A tyrosine, set in a helix between a lysine and a glutamate, was the most distinctive residue of the site addressed on ribonuclease 3 from Spiroplasma citri. The starting design was a 66-residue helical minibinder. All structures and binding effects described here were computed, and only experiments could confirm them.

Target sequence: MQFINKQSEQLFIELKAFFKQYHVFIKERQYYLEALTHNSYANEHNLSYTYQRMEFLGDAILAKEISLYLFLSFPDKNEGEITNLRSKIVREGTLAELVRRMNWAPFLLLGKGEIKTKGYEKNRILADIYESMIAALYLDLGEDVVRTFINNTLIRMVSNPGFFDKIRDYKTELQEFLQAGDARTLEYKLIKESQPLEGNRVLYTVVAEIGGIRYGEGCGYTHKEAEQLAARDALQKLATKSKYHFEK

Starting binder: MDFFETAIEKVKEKLPELKDRMGSIFIAQLVEAEYDEDPTDEQIEEFLKKYIETDEYKEWIKRREQ

Predicted starting complex, target first:
């Protein structure tokens, strides 16, 4: 069997090394090359395959494995609770975070145009390749290897305390909360900048105002970070006075 | 040695803080995408000089240290 080019050859060598860390010894390179091939790359190289069919299969495999894990691990949770937890575990943002932690973006086969628009940073593409790679592992090495790999990657990551809080988008959650309640205007205002600190960093203090009333305050080394923390503070204060339940 | 392998070795030389070959391969892919033809050594060096100053590179290196 031959590789498409030197790029794919080098990537497969590194892919074998990655899986070896998990005691996984991949065999049929074509499954992984297909699973990592974005449509933009296939178009440039006139390939008849992309990761899309592999993603389709991998989505089903992942859903089954996570459902099995939740069913066995949480016998006291009802169907609604484990359905909600499954949706969080297999959500685009969750899978993209895992792929970033595993540093799989460099394995993507992207066309030059897609690279220029930073396709390797797009959550949708990153999440898709976790699913497609799961399908590749399934076809190559079978169900038991896939289950163990999912346990040692995805399940291990989401089991860390506070994981979902760390990846939450509090600004979006606050906006959606206010829109659902016929919301007043939400604004973020910078109210303080520190003197330069270690490494010439400045600490920004931002408030979240709702209808001109200050609800939340946050501090961070970027405006975006401070705004997220201000939104978190506002959500906590609104949750104390509301019957809404915010998931942690 | 073809240009892709040459780019990988140049990235390793100029960015020793990358501790594995995968990082060098990734950046070599970025260099290859920037140019219509195989990049020269000078083009590779110019790209790397600019790239290390981007927020993207700094965030990527930070993430890999975790």
């Amino acid at each position: 069997m031959q590789f498409i080019n030197k790029q794919s050859e080098q990537l497969f060598i590194e892919l074998k090394a990655f899986f070896k860390q998990y005691h996984v010894f991949i065999k049929e390179r074509q499954y992984y090359l297909e699973a990592l091939t974005h449509n933009s790359y296939a178009n440039e190289h006139n390939l008849s395959y992309t990761y899309q069919r592999m993603e389709f299969l991998g989505d089903a495999i992942l859903a089954k494995e996570i459902s099995l894990y939740l069913f066995l691990s949480f016998p006291d949770k009802n169907e609604g609770e484990i359905t909600n937890l499954r949706s969080k575990i297999v959500r685009e943002g969750t899978l993209a975070e895992l792929v970033r932690r595993m540093n799989w973006a460099p394995f993507l086969l992207l066309g030059k145009g897609e690279i220029k628009t930073k396709g390797y940073e797009k959550n949708r593409i990153l999440a898709d390749i976790y699913e497609s790679m799961i399908a590749a592992l399934y076809l190559d090495l079978g169900e038991d290897v896939v289950r163990t790999f999912i346990n040692n990657t995805l399940i291990r990551m989401v089991s860390n305390p506070g994981f979902f809080d760390k990846i939450r988008d509090y600004k979006t959650e606050l906006q959606e909360f206010l829109q659902a309640g016929d919301a007043r205007t939400l604004e973020y205002k910078l109210i303080k900048e520190s003197q330069p600190l270690e490494g010439n960093r400045v600490l920004y203090t931002v408030v979240a105002e709702i209808g001109g009333i200050r609800y939340g305050e946050g501090c961070g080394y970027t405006h975006k970070e401070a705004e997220q923390l201000a939104a978190r503070d506002a959500l906590q204060k609104l949750a104390t006075k509301s019957k809404y339940h915010f998931e942690k | 040695m073809d240009f892709f392998e040459t780019a990988i070795e140049k990235v390793k030389e100029k960015l020793p803080e990358l501790k594995d070959r995968m990082g060098s391969i990734f950046i070599a892919q970025l260099v290859e995408a920037e140019y219509d033809e195989d990049p020269t050594d000078e083009q590779i060096e110019e790209f790397l000089k600019k790239y290390i100053e981007t927020d993207e590179y700094k965030e990527w290196i930070k993430r890999r240290e975790q």

Initially, binder F26, L30 and E56 gathered around that tyrosine, target Y120, while binder F4 and I25 lay against the target's N-terminal helix. Each round applied binder replacements to the running best.

## Round 1

Q29F with A33E gave a binder predicted to be far worse, and was discarded. Binder Q29 had hydrogen-bonded to the backbone of target P106, and binder A33 had rested against target K112 and I115. Phenylalanine cannot make that bond and glutamate needs more room than alanine, but the variant could not be placed reliably, so both explanations remained inferences.

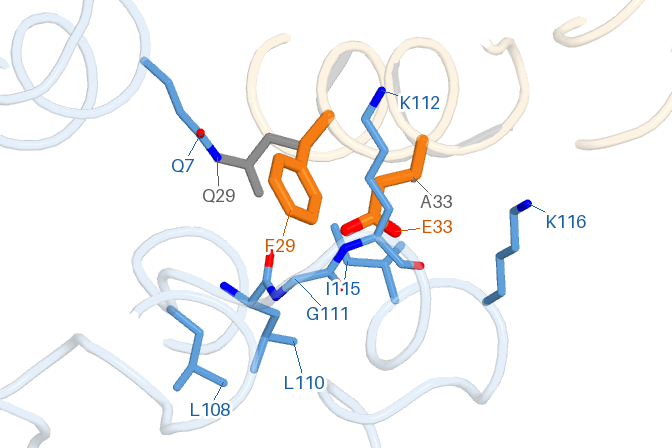
Q29F and A33E overlaid on the earlier pose near target L108, L110, K112 and I115, with old side chains gray, new ones orange and target residues blue. The close-ups each come from a single predicted structure, whose polar contacts are dashed; a bond that most other predictions lack is treated as absent in the text.

## Round 2

In predicted binding, E5D with F26V was far inferior to the running best. Binder E5 had formed a salt bridge with target K6, and binder F26 had covered target P106 and Y120. No dependable pose emerged, though both shorter side chains may have fallen short of their partners. Neither was kept.

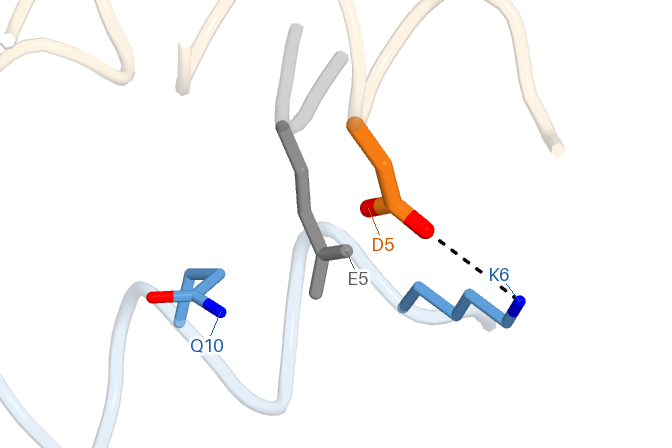
E5D near target K6 and Q10.

## Round 3

With F4H and A33K, computed binding deteriorated sharply, and the starting design stood. Binder F4 had lain across target Q7 and Q10. Histidine offers less nonpolar surface, and lysine at binder position 33 might crowd or repel target K112, although the pose was too uncertain to check either idea.

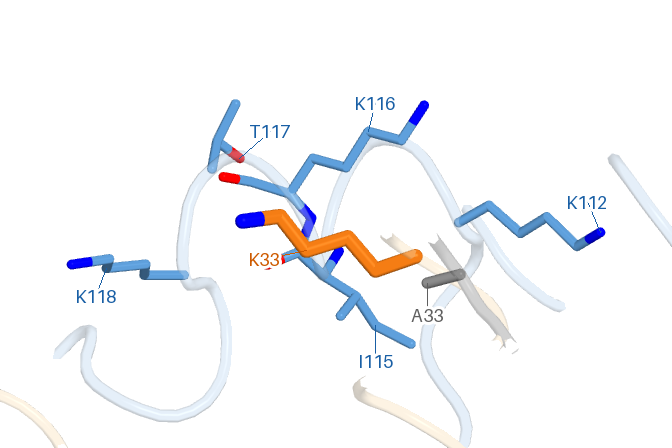
A33K overlaid on the earlier pose near target K112, I115 and K116.

## Round 4

F3W with I25V yielded a better predicted binder, which became the running best. Binder F3 had lacked a stable contact, whereas the larger tryptophan reached the target's own F3. Binder V25 retained target Q10 and L11, added Q7, and bonded to E14 through its backbone, as did binder G23. Binder R21 and M22 stopped packing on target E14. The binder apparently settled better along the N-terminal helix, though the two contributions could not be separated.

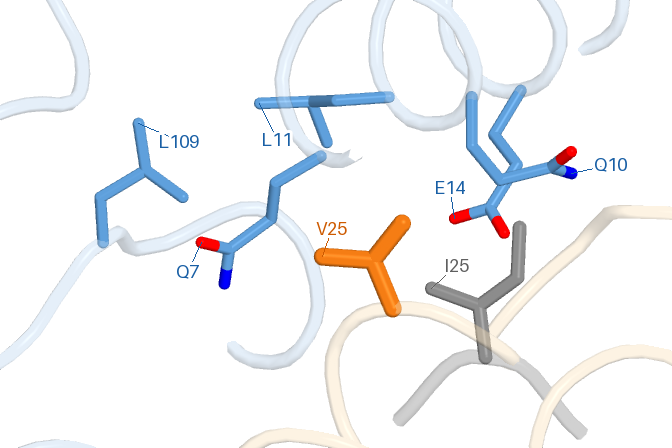
I25V among target Q7, Q10, L11 and E14.

## Round 5

K14L with R64V made the design superior in predicted binding, and both were carried forward. Binder position 14 had no lasting target contact in either form, and position 64 only grazed target N103. Binder Q29 gained packing against target I115, while binder S24 lost a hydrogen bond to target E14. These contacts did not clearly explain the gain.

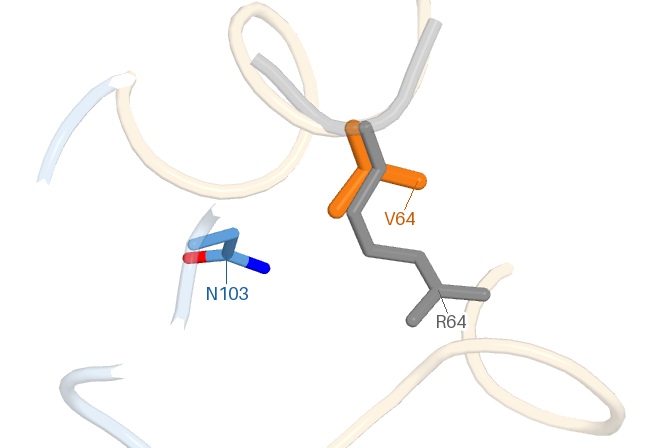
R64V beside target N103.

## Round 6

Under D41E, K50E and W60L, modelled binding stayed about the same, and the set was not adopted. Binder positions 41 and 50 remained off the interface. Binder W60 had leaned on target P106, whereas leucine merely brushed P106 and N103. New packing of binder R63 against target N103 may have compensated.

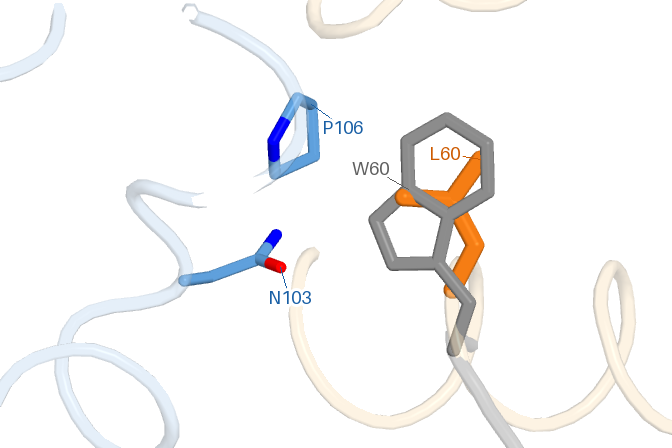
W60L near target N103 and P106.

## Round 7

F26Y with Q29L produced a much worse predicted binder and was rejected. Binder Y26 still covered target P106 and Y120. Binder Q29 had by now been hydrogen-bonding to the backbone of target L108 and L110; leucine, lacking an amide, only packed against target Y41 and L109. Binder E56 also lost its bonds to target K118 and Y120. Both polar anchors were thus gone, a plausible reason for the drop.

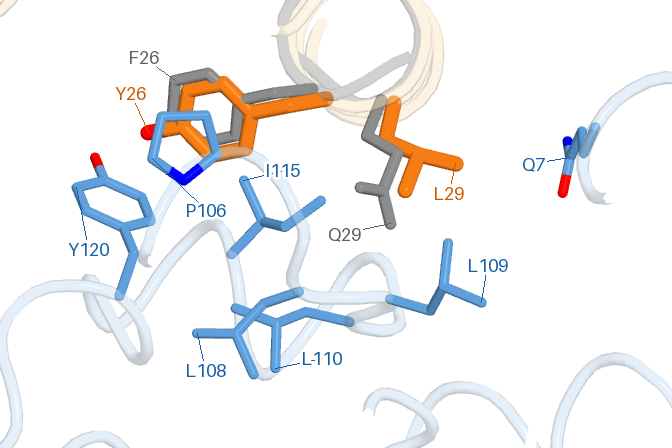
Q29L and F26Y near target P106, L108, L109, L110 and Y120.

## Round 8

K12H, L15M and E32D together were predicted to bind better than the running best, and all were retained. Binder E32 had only packed against target K112, but the shorter aspartate formed a salt bridge with it, presumably by placing its charge better. Binder H12 skimmed target Q10, and binder M15 made no stable contact. Binder M22 also gained packing on target N103 and P106, and binder V25 on target E14, so the salt bridge could not take sole credit.

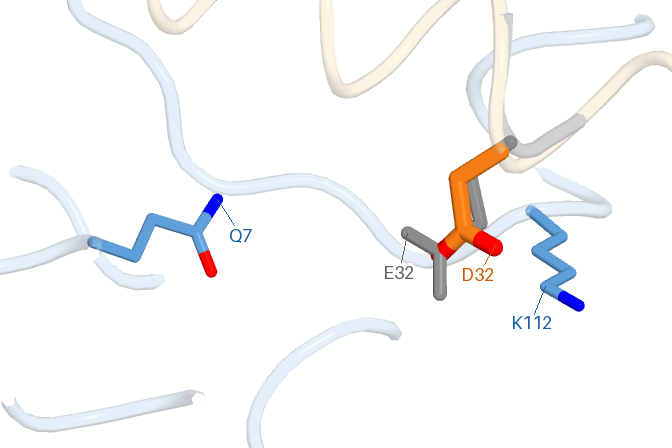
E32D with target K112 and Q7.

## Round 9

With W3I and R63I, predicted binding deteriorated, and both were dropped. Binder I3 no longer reached target F3, and the neighbouring binder D2 and F4 lost hold of target K6. Binder R63 had hydrogen-bonded to target N103 and the backbone of R100; isoleucine kept only the packing on N103. Both ends of the binder appeared to loosen.

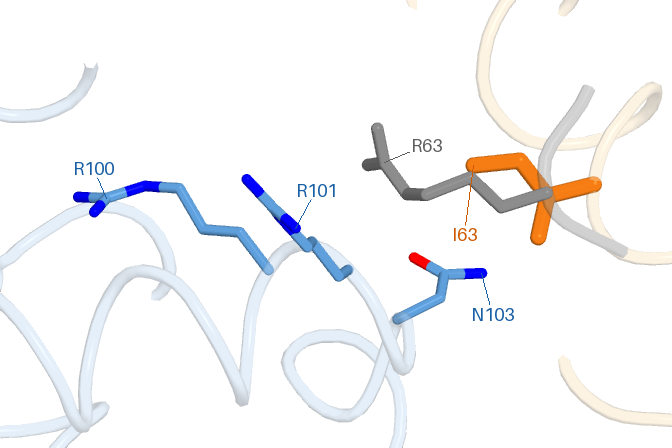
R63I near target R100, R101 and N103.

## Round 10

R21H, A33V and E56T gave a far worse modelled binder and were set aside. Binder position 21 stayed marginal, and binder V33 met target K112 and I115 as alanine had. Binder E56, however, had formed a salt bridge with target K118 and both bonded to and packed on target Y120. Short, uncharged threonine did none of this, making it the most evident suspect.

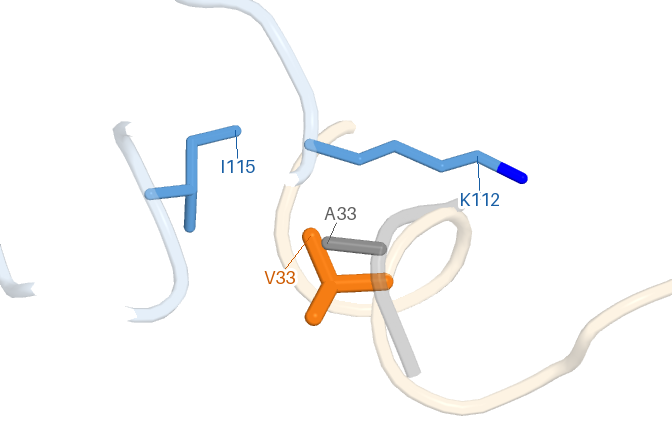
A33V against target K112 and I115.

## Round 11

D2Q with E56I was inferior in computed binding and was not kept. Neutral glutamine gave up binder D2's salt bridge with target K6. Binder I56 made no persistent contact, and binder L30 left target Y120. Removing E56 ended its unfavourable proximity to target E121, but that relief apparently did not offset the lost bonds.

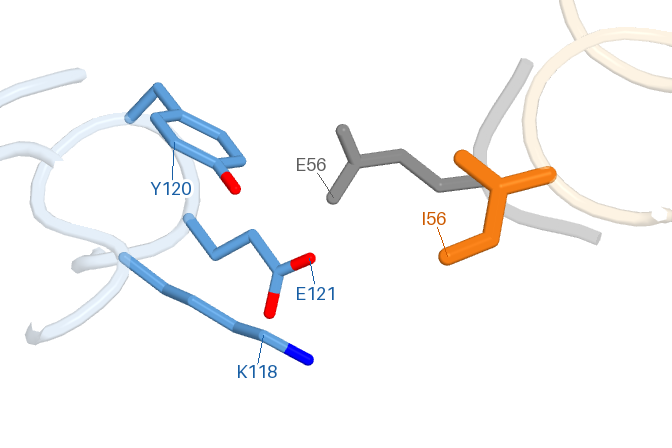
E56I near target K118, Y120 and E121.

## Round 12

For F26Y with E56D, predicted binding declined, leaving the running best in place. Binder Y26 preserved the packing on target P106 and Y120, although binder L30 lost Y120 and binder W60 lost P106. Binder D56 kept the negative charge yet held neither target K118 nor Y120, suggesting that glutamate's length mattered too.

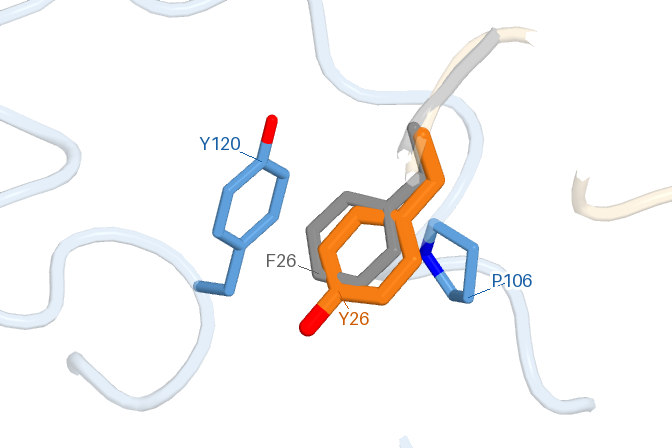
F26Y against target P106 and Y120.

## Round 13

F4Y with M22L was predicted to make a far worse binder and was abandoned. Binder F4 had touched target F3, K6, Q7 and Q10, but tyrosine kept only Q7. Binder M22 had spanned target N103, P106 and F107, whereas leucine lay against F107 and E14. The added hydroxyl and the branched side chain may each have fitted less well.

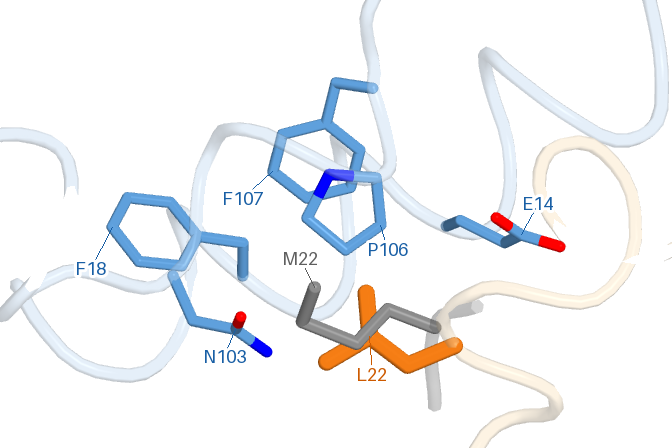
M22L among target E14, F18, N103, P106 and F107.

## Round 14

In modelled binding, F26M with Q29K fell far below the running best and was rejected. Binder M26 still contacted target P106 and Y120, though without an aromatic face. Binder K29 bonded to the backbone of target P106 and L108 instead of L108 and L110, and lost the packing on L109 and I115. Hydrogen bonding alone seemed insufficient to reproduce glutamine's fit.

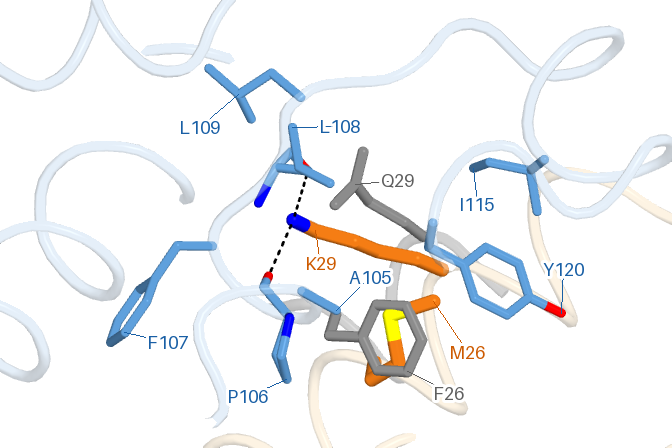
Q29K and F26M near target P106, L108, L109, I115 and Y120.

## Round 15

With W3M and E56Y, computed binding deteriorated greatly, and neither was adopted. Binder M3 did not hold target F3, and binder D2 and F4 again lost target K6, echoing the variant containing W3I. Binder Y56 found no stable partner in place of target K118 and Y120. Two separate patches were probably weakened at once.

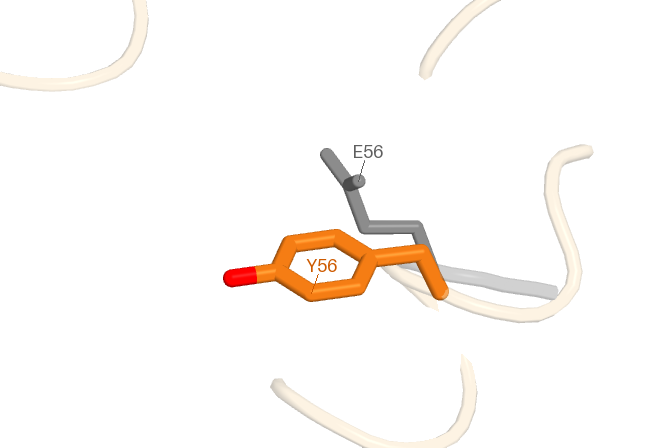
E56Y with the earlier binder overlaid on the new pose, where no target residue was close enough to draw.

## Round 16

I8L, D20N and F26Y gave a worse predicted binder and were discarded. Binder L8 still met target Q10, binder N20 remained peripheral, and binder Y26 kept target P106 and Y120. Binder L30 lost Y120, however, and binder D2 lost its salt bridge with target K6. Every variant containing F26Y had fared worse, hinting that the hydroxyl was unwelcome, but it was never tested alone.

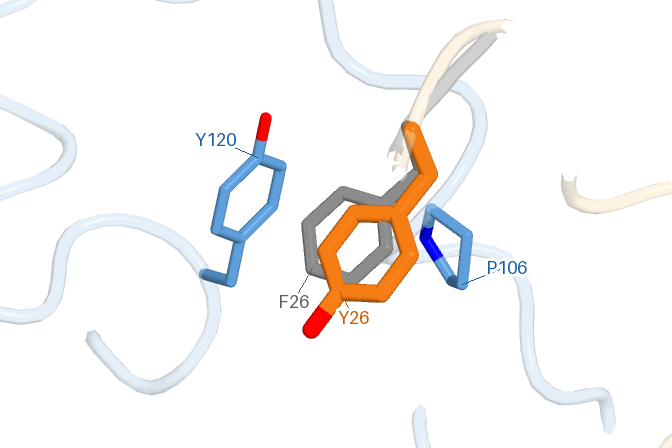
F26Y beside target P106 and Y120.

## Round 17

R21Y with M22W was inferior in predicted binding and was not retained. Binder position 21 still made only glancing contact. Binder W22 packed on target F18 and F107 but gave up N103 and P106, while binder W60 and R63 lost bonds around target N103 and R100. The bulky ring may have displaced that edge of the interface.

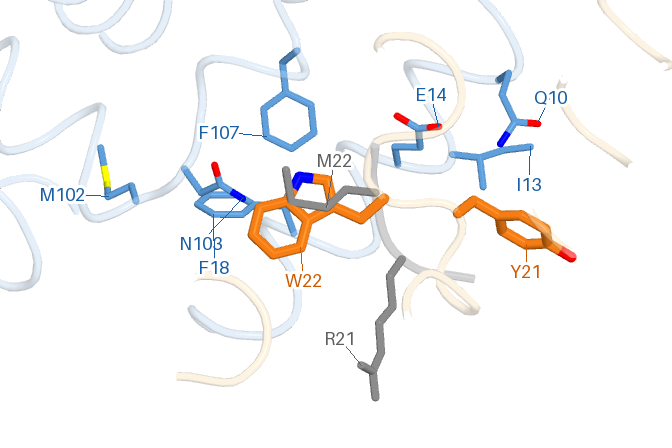
M22W and R21Y near target Q10, E14, F18, N103 and F107.

## The best design and what the predictions favor

The best design overall came from round 8. It carried F3W, K12H, K14L, L15M, I25V, E32D and R64V, had a confidently modelled interface, and was predicted to bind far better than the start.

Final binder: MDWFETAIEKVHELMPELKDRMGSVFIAQLVDAEYDEDPTDEQIEEFLKKYIETDEYKEWIKRVEQ

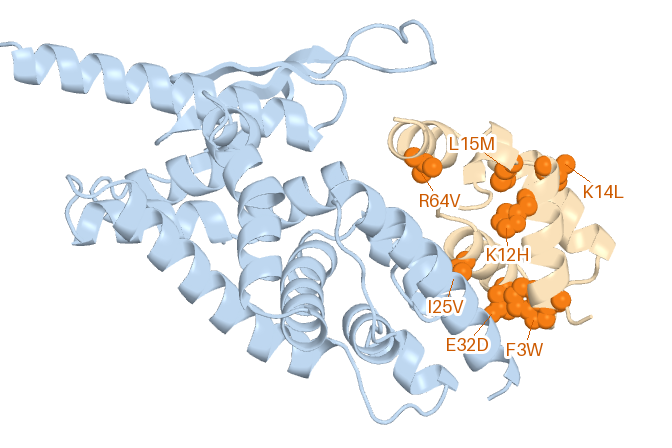
The final complex, with the target pale blue, the binder pale orange and side chains differing from the start as orange spheres.

Since replacements always came in groups, the preferences at single positions remained inferences. Along the target's N-terminal helix, the predictions favored tryptophan and phenylalanine at binder positions 3 and 4, acidic residues at 2 and 5 facing target K6, and a compact valine at 25, with nearby backbone bonding to target E14.

At the centre, they favored flexible methionine at binder position 22 over target P106 and F107, phenylalanine at 26 between target P106 and Y120, and glutamine at 29 to bond with the backbone of target L108 and L110. Target K112 was best met by aspartate at binder position 32 and a small alanine at 33. Target K118 and Y120 called for full-length glutamate at binder position 56, and target R100 and N103 for a hydrogen-bonding arginine at 63.

The changes to avoid, on these predictions, were shrinking binder W3, adding hydroxyls to F4 or F26, branching or enlarging M22, enlarging A33, and replacing Q29 or E56, even with a chemically similar residue in the case of E56.